# Side-chain replacements in a nanobody against an ArnR1-like protein

The target was an ArnR1-like winged helix-turn-helix domain-containing protein from Nitrososphaerota.

Target sequence: MPSSNTQENDESVSTPFLKHQYRTSFGITWDILRACMEAGIDGISVFKISQKANLSHSVVVDNCRRLTNVGIIKTNRIKKKYIFTITEKGIKFFYELEKFHDTIKEINIRY

Starting nanobody, numbered sequentially along the chain: QVQLQESGGGLVQPGGSLRLSCAASGTLSRMPYLGWYRQAPGKERELVASIDKNGNASYAESVEGRFTISRDNVKNTLYLQMNSLKPEDTAMYYCRDIVEDSWGQGTQVTVSS

The predicted pose of the binder on its target:
Amino acid sequence: MPSSNTQENDESVSTPFLKHQYRTSFGITWDILRACMEAGIDGISVFKISQKANLSHSVVVDNCRRLTNVGIIKTNRIKKKYIFTITEKGIKFFYELEKFHDTIKEINIRY
Amino acid sequence: QVQLQESGGGLVQPGGSLRLSCAASGTLSRMPYLGWYRQAPGKERELVASIDKNGNASYAESVEGRFTISRDNVKNTLYLQMNSLKPEDTAMYYCRDIVEDSWGQGTQVTVSS
Repeated sequence: MPSSNTQENDESVSTPFLKHQYRTSFGITWDILRACMEAGIDGISVFKISQKANLSHSVVVDNCRRLTNVGIIKTNRIKKKYIFTITEKGIKFFYELEKFHDTIKEINIRY
Repeated sequence: QVQLQESGGGLVQPGGSLRLSCAASGTLSRMPYLGWYRQAPGKERELVASIDKNGNASYAESVEGRFTISRDNVKNTLYLQMNSLKPEDTAMYYCRDIVEDSWGQGTQVTVSS
């Protein structure tokens, strides 16, 4: 984890969740997939993911493209909007992430 | 090795209700993501409701507000309460342990006047 000296600049740094640094790729993936799981079978838009996960539009789009490419989520275009739904592969993957996350909490590791 | 057995299907008139049950031979609380799927003739099997280990449920738009999934870890049973049934709900219904890819044998639901 890098030093926290970059918080001085004012804009596109990540949210206060990570005071002096941006979220890791694990954290971003976790938050996006959790948003997809909560939205359920109907899926979720980029805007709603951005809102729930507190991520910029570009970060959400880039990560959702990568997740779609590996089959973790599916991208559908409905009424000129992109809607993302978690796949069965994605549900299994999220379960593994959830187990890992729970283990981290049990051993009191902060990330 | 875990066996899932559905029951509660049948013939019902439009607007009617049915409650499907899925009995598990193993411990239901060890199954963190459970779902009900349906398959109409000539169609692909589709997930219509799912429930996680904490009781959080999710539904397909076509059944939301009419179907309710629930789990009873004491009785080792997953339920699907189906209200306001429509002819398009006619299908073979399956319960599934989504994580372990275990399926039940299915129970037929037919909505017809």

All structures and outcomes were computed, and none was measured by experiment.

## Trial 1: K53N and R96N

The nanobody's Lys53, in CDR2, formed a salt bridge with target Glu98. Its Arg96, in CDR3, formed another with target Glu88, although it also lay near the target's positive Lys92. Replacing both with asparagine gave a poorer predicted binder, so the starting sequence remained the best design so far. The variant had no reliably modelled position on the target. Short, neutral amides cannot form salt bridges, a plausible cost at either site.

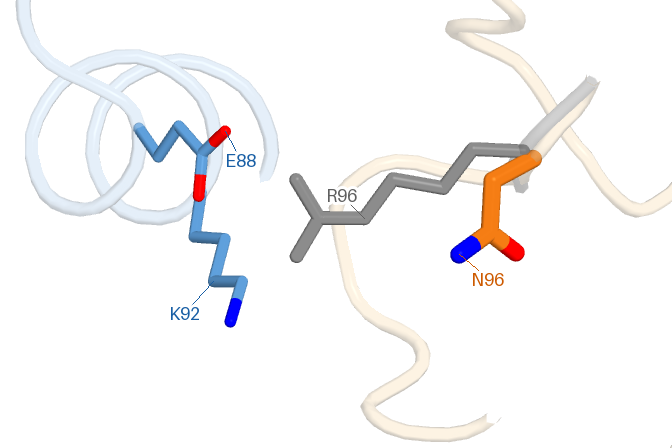
R96N beside target Glu88 and Lys92, with the variant laid onto the earlier pose, the old side chain gray, the new one orange and target residues blue. Throughout, dashed lines are the polar contacts of just the one model drawn; the text counts only contacts that most of the models share.

## Trial 2: P32S

Pro32 in CDR1 rested against target Tyr95. With serine there, the design ranked about the same, and proline was retained. Serine also lay against Tyr95, suggesting that this contact did not require the proline ring.

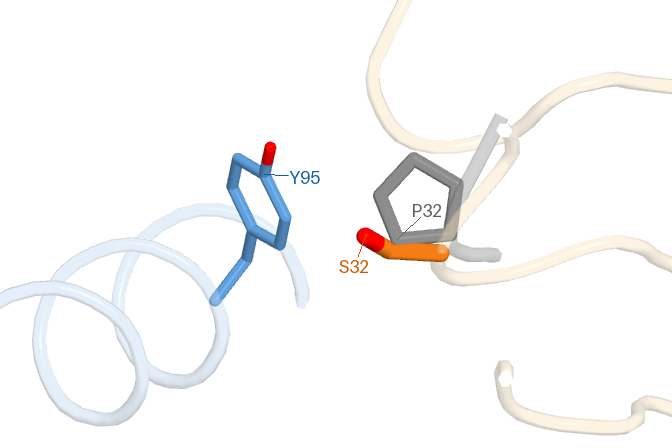
P32S beside target Tyr95.

## Trial 3: S58M and Y59A

In CDR2, Ser58 hydrogen-bonded to the backbone of target Ile41, while Tyr59 only grazed target Ile41 and Asp42. The double replacement ranked worse and was discarded. Its binding geometry was uncertain. Methionine lacks serine's hydroxyl and needs more room, but losing the tyrosine ring may also have mattered.

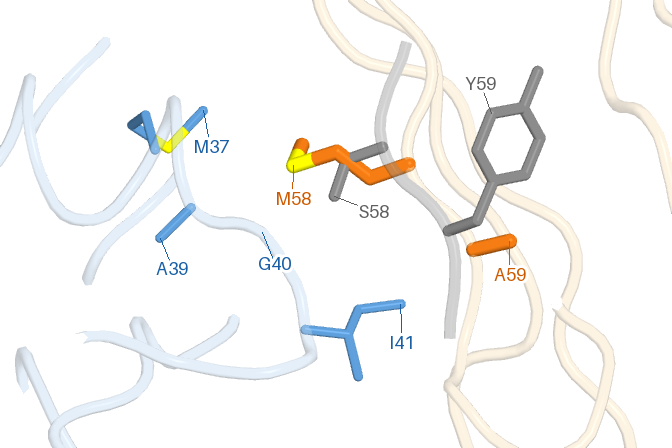
S58M and Y59A with target Met37, Ala39, Gly40 and Ile41.

## Trial 4: Y33M and R96N

Tyr33 in CDR1 lay against target Met37, Ile91 and Tyr95 and hydrogen-bonded to target Glu98. It became methionine, while Arg96, the partner of target Glu88, became asparagine. The pair was expected to reduce affinity and was dropped. No dependable complex emerged. Methionine is hydrophobic but may substitute poorly for a broad ring, though its effect could not be separated from that of R96N.

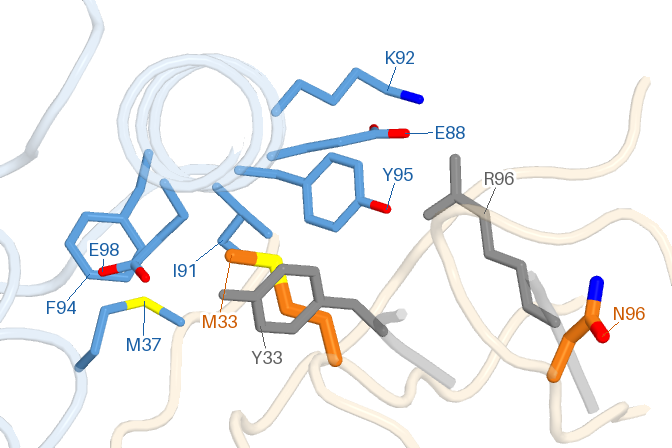
Y33M and R96N with target Met37, Glu88, Ile91, Lys92, Tyr95 and Glu98.

## Trial 5: S58Y

Here the nanobody's Ser58, bonded to the target's Ile41 backbone, was replaced alone. The tyrosine variant ranked worse, and serine stayed. The new contacts could not be established, but tyrosine carries its hydroxyl at the far end of a bulky ring, probably too far out to reproduce serine's bond.

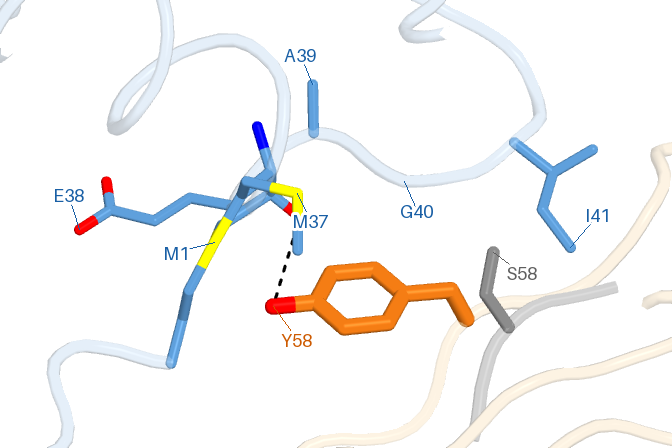
S58Y with target Met37, Glu38, Ala39, Gly40 and Ile41.

## Trial 6: S58T

Threonine preserved the hydroxyl with which Ser58 reached target Ile41 and added a methyl group. The result was a poorer predicted binder and was set aside. Although its placement was unresolved, the outcome suggested that a hydroxyl was not enough: even a small branch may crowd the site or misdirect the bond.

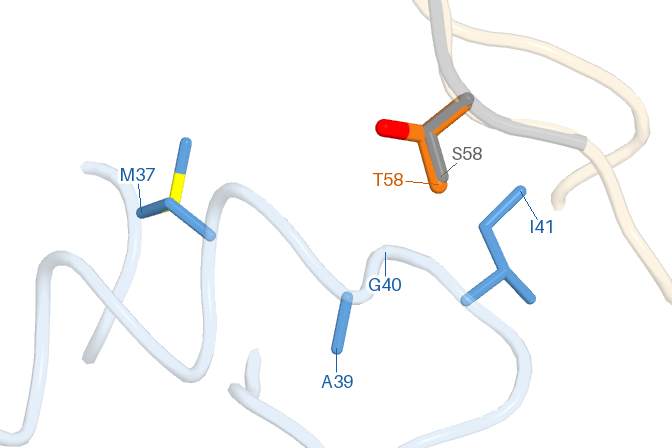
S58T, laid onto the earlier pose, with target Met37, Ala39, Gly40 and Ile41.

## Trial 7: P32T and V99K

Pro32 in CDR1 and Val99 in CDR3 both contacted target Tyr95. Exchanging them for threonine and lysine lowered the ranking, and neither was kept. The model offered no trustworthy arrangement. Both replacements made the surface facing the aromatic ring more polar, and the lysine may also have been repelled by target Lys92.

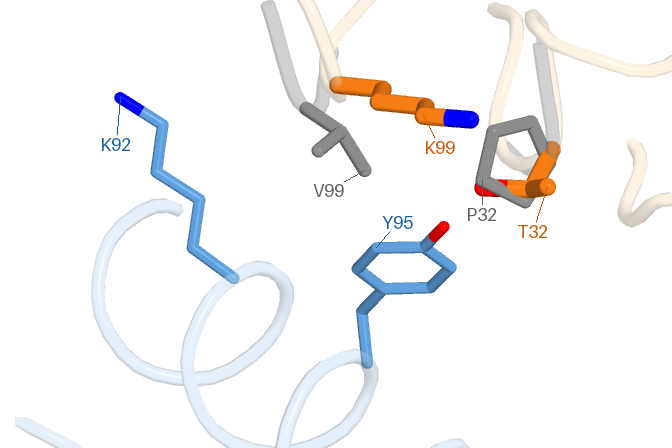
V99K and P32T, laid onto the earlier pose, with target Lys92 and Tyr95.

## Trial 8: K53R and S58V

Arginine conserved the charge that Lys53 presented to target Glu98, while valine removed the hydroxyl that Ser58 offered to target Ile41. This combination ranked worse and was abandoned. Its interface was uncertain. A penalty from branched valine would agree with the threonine result, although arginine was never tested alone.

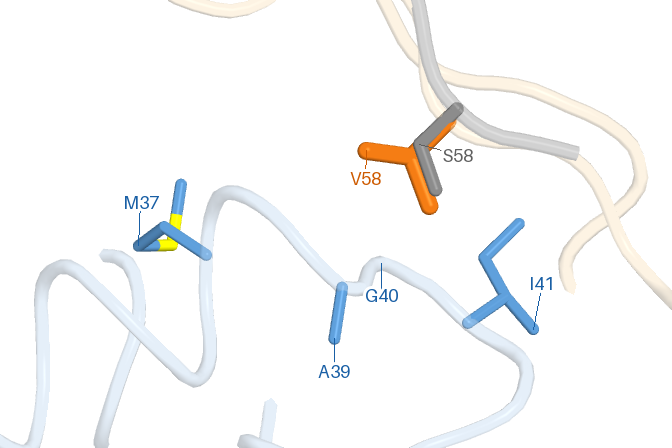
S58V, laid onto the earlier pose, with target Met37, Ala39, Gly40 and Ile41.

## Trial 9: R96H

The nanobody's Arg96, paired with target Glu88 and close to target Lys92, became the shorter, mostly neutral histidine. The ranking was essentially unchanged, and arginine remained. Without a reliable model of the complex, the reason was unclear. Lost attraction to Glu88 might have been offset by less repulsion from Lys92, so this salt bridge could not be assumed essential.

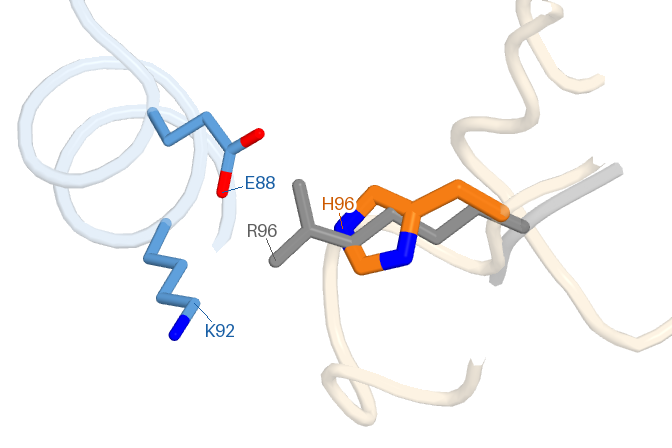
R96H between target Glu88 and Lys92.

## Trial 10: Y59W and I98W

Tryptophan replaced both Tyr59, which brushed target Ile41 and Asp42, and the CDR3 residue Ile98, which sat against target Ile91. The change was expected to reduce affinity and was not carried forward. The variant could not be placed with confidence. A large indole may have overfilled the space beside Ile91, but either replacement could have been responsible.

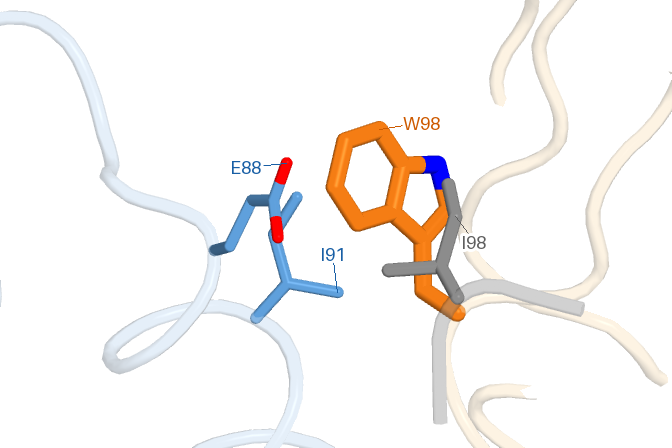
I98W with target Glu88 and Ile91.

## Trial 11: K53E and R96N

The nanobody's Lys53 and Arg96, the partners of target Glu98 and Glu88, became glutamate and asparagine. The variant ranked worse, and both original residues stayed. Its contacts were undetermined, but in the original geometry the charge reversal would have set two carboxylates face to face, in addition to removing both salt bridges.

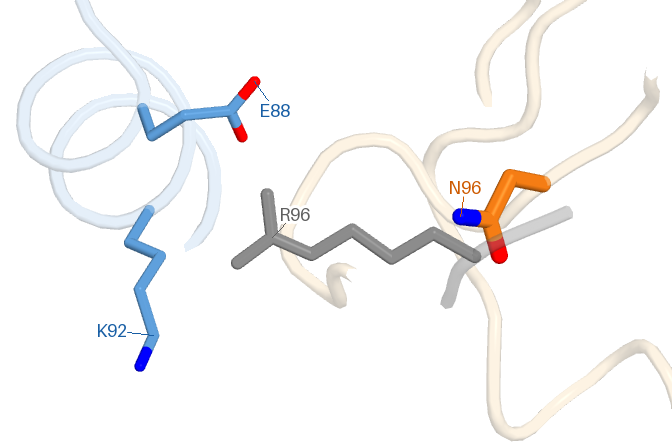
R96N with target Glu88 and Lys92.

## Trial 12: Y33N and D101G

Tyr33 covered target Met37, Ile91 and Tyr95, and Asp101 in CDR3 formed a salt bridge with target Lys92. Asparagine and glycine at these positions made a poorer predicted binder, which was discarded. No clear binding mode was found. The loss of nonpolar surface, of the charge pair, or of both could explain the decline.

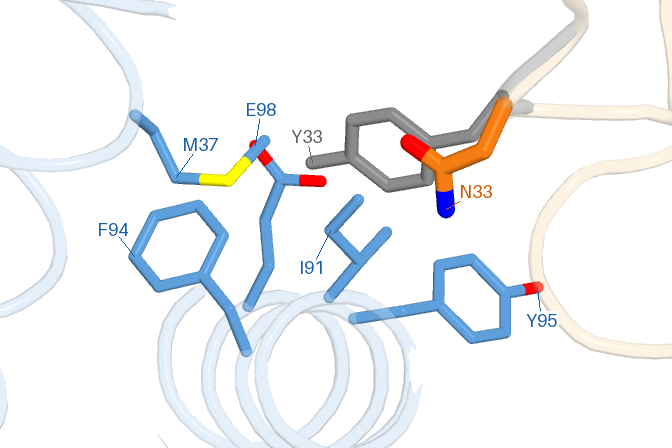
Y33N, laid onto the earlier pose, with target Met37, Ile91, Tyr95 and Glu98.

## Trial 13: Y33L and R96S

Leucine replaced the Tyr33 ring that faced target Met37, Ile91 and Tyr95, and serine replaced Arg96 opposite target Glu88. The design ranked worse and was not retained. Its orientation on the target was doubtful. Leucine lacks tyrosine's flat face and hydroxyl, and serine is probably too short to reach Glu88.

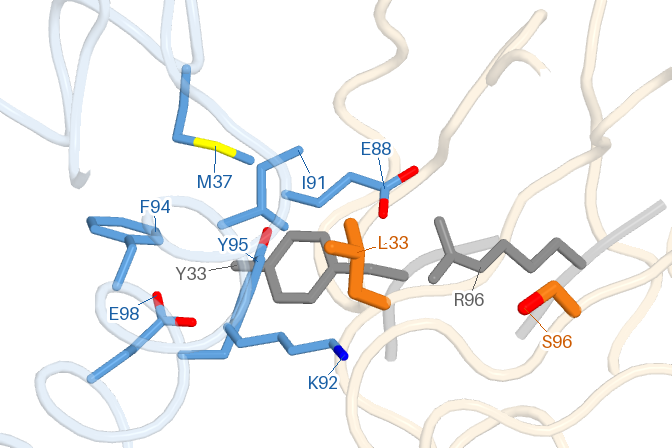
Y33L and R96S with target Met37, Glu88, Ile91, Lys92, Tyr95 and Glu98.

## Trial 14: Y33R and D101S

Arginine took the place of Tyr33 over the same hydrophobic target residues, while serine replaced Asp101, the partner of target Lys92. These replacements were expected to reduce affinity and were dropped. Again the geometry was unreliable. Arginine could in principle pair with target Glu98, but a charge may suit the neighbouring nonpolar surface poorly, and the bridge to Lys92 was also removed.

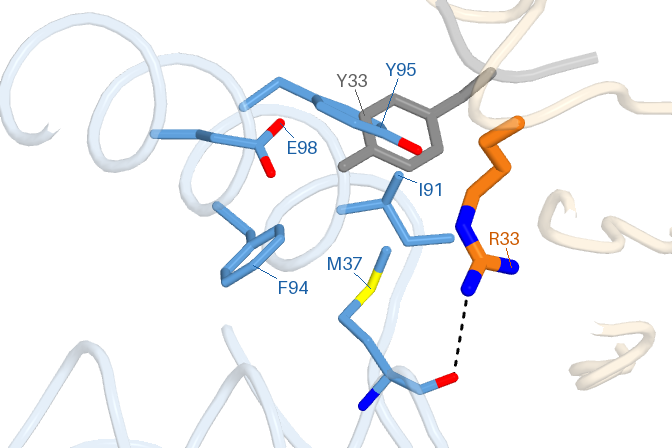
Y33R with target Met37, Ile91, Tyr95 and Glu98.

## Trial 15: P32L and N56K

Pro32 lay against target Tyr95, whereas Asn56 in CDR2 had no consistent target contact. With leucine and lysine, the nanobody was a far better predicted binder and became the best design so far.

Leu32 kept the contact with Tyr95 and added a backbone hydrogen bond to it. Lys56 hydrogen-bonded to the backbone of target Glu38, presumably because it reached farther than asparagine. Elsewhere, the nanobody's Ser58 gained packing against target Ile41, and its Ile98 against target Glu88, suggesting a closer overall fit. This trial alone could not divide the credit between the replacements.

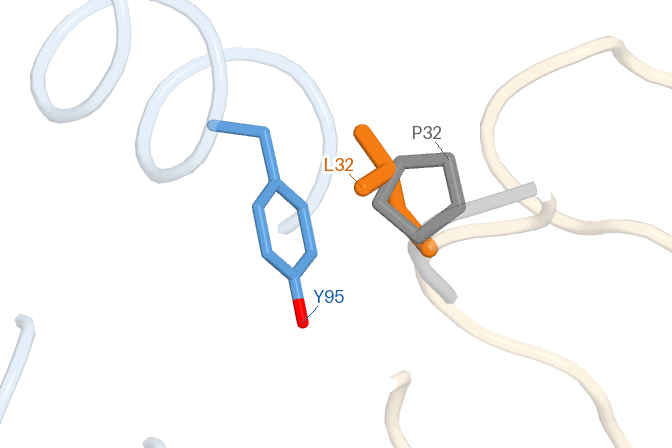
P32L beside target Tyr95.

## Trial 16: I98V

In the design carrying Leu32 and Lys56, the nanobody's Ile98 contacted target Glu88 and Ile91. Valine, one carbon smaller, ranked better and was carried forward. It touched the same two residues, so the contacts did not explain the gain, though a smaller branched side chain may have fitted with less strain.

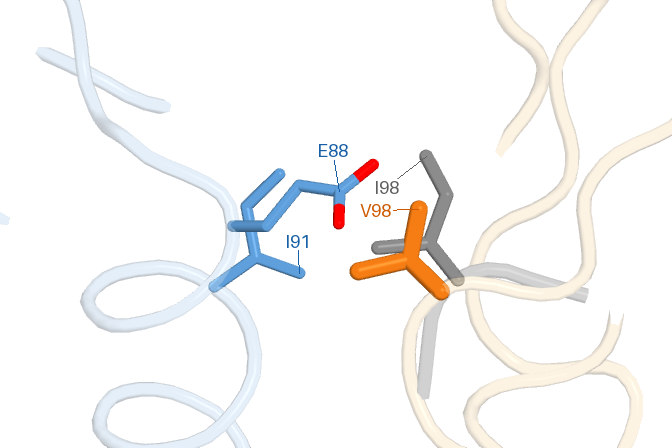
I98V with target Glu88 and Ile91.

## Trial 17: K56N

In the best design so far, Lys56 touched target Glu38 only lightly. Restoring asparagine made the ranking far worse, so lysine was kept. Asn56 again found no steady partner. This single replacement showed that lysine mattered more than its modest contact implied, perhaps through its reach and its attraction to the acidic surface around target Glu38 and Asp42.

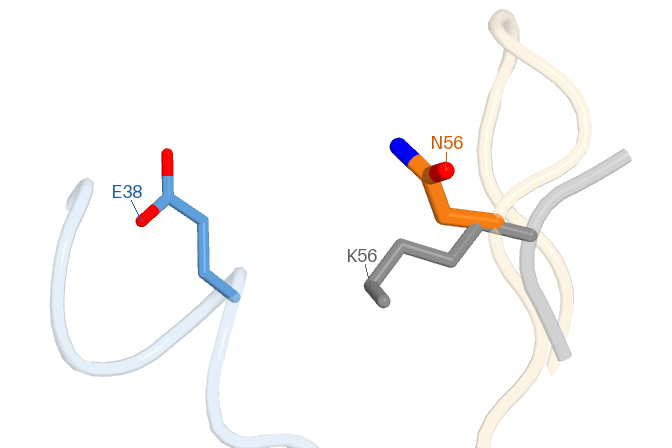
K56N near target Glu38.

## Trial 18: L28M

Leu28 in CDR1 had no persistent contact with the target. Methionine left the ranking about level and was not adopted. It too stayed clear of the target, as might be expected for an exchange of similar hydrophobic residues outside the interface.

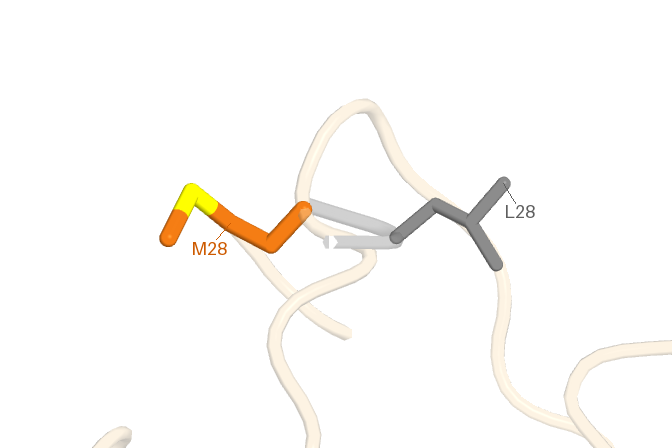
L28M, with the old nanobody laid onto the new pose and no target residue close enough to be drawn.

## Trial 19: E100G

Glu100 in CDR3 likewise made no steady target contact. Its replacement by glycine was expected to enhance affinity, and the variant became the best design so far. Glycine gained no contact, so the cause remained uncertain. It may have relaxed the loop or removed a negative charge unfavorable near the target's glutamates.

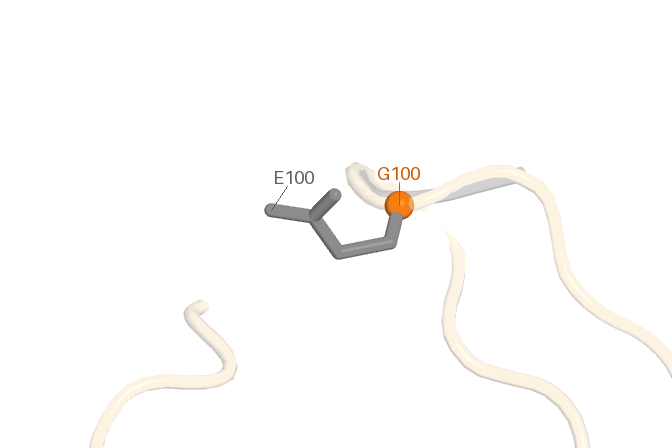
E100G, with no target residue close enough to be drawn.

## The design with P32L, N56K, I98V and E100G

The best design overall carried these four replacements. It ranked far better than the start, and its interface was predicted with confidence.

Final sequence: QVQLQESGGGLVQPGGSLRLSCAASGTLSRMLYLGWYRQAPGKERELVASIDKNGKASYAESVEGRFTISRDNVKNTLYLQMNSLKPEDTAMYYCRDVVGDSWGQGTQVTVSS

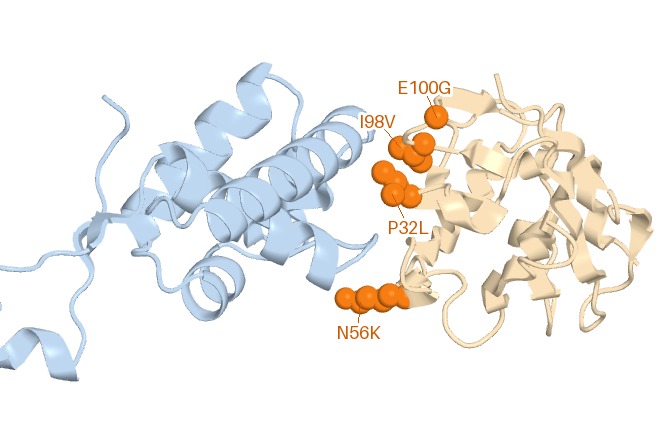
The final complex, with the target pale blue, the nanobody pale orange and the side chains that differ from the start as orange spheres.

## What the target wants from a binder

The predictions favored nonpolar cover for target Met37, Ile91 and Tyr95, supplied by the nanobody's Leu32, Tyr33, Val98 and Val99. Compact valine was preferred to isoleucine at 98. Every variant lacking Tyr33 ranked worse, though each carried a second replacement.

Near the target's loop, the predictions favored long, positive Lys56 reaching the Glu38 backbone and small, unbranched Ser58 bonding to the Ile41 backbone. These were the best supported preferences. The nanobody's Leu47 added packing against Ile41.

Polar partners completed the modelled interface: nanobody Lys53 with target Glu98, Arg96 and Tyr37 with target Glu88, and Asp101 with target Lys92. Their individual importance was less certain, and histidine ranked about as well as arginine at 96. Away from direct contact, glycine was favored over glutamate at 100.

The predictions argued against enlarging the nanobody's Ser58 or returning Lys56 to asparagine and, more tentatively, against great bulk at 98, charge at 33 or 99, and removing the partners of target Glu88 and Glu98 together.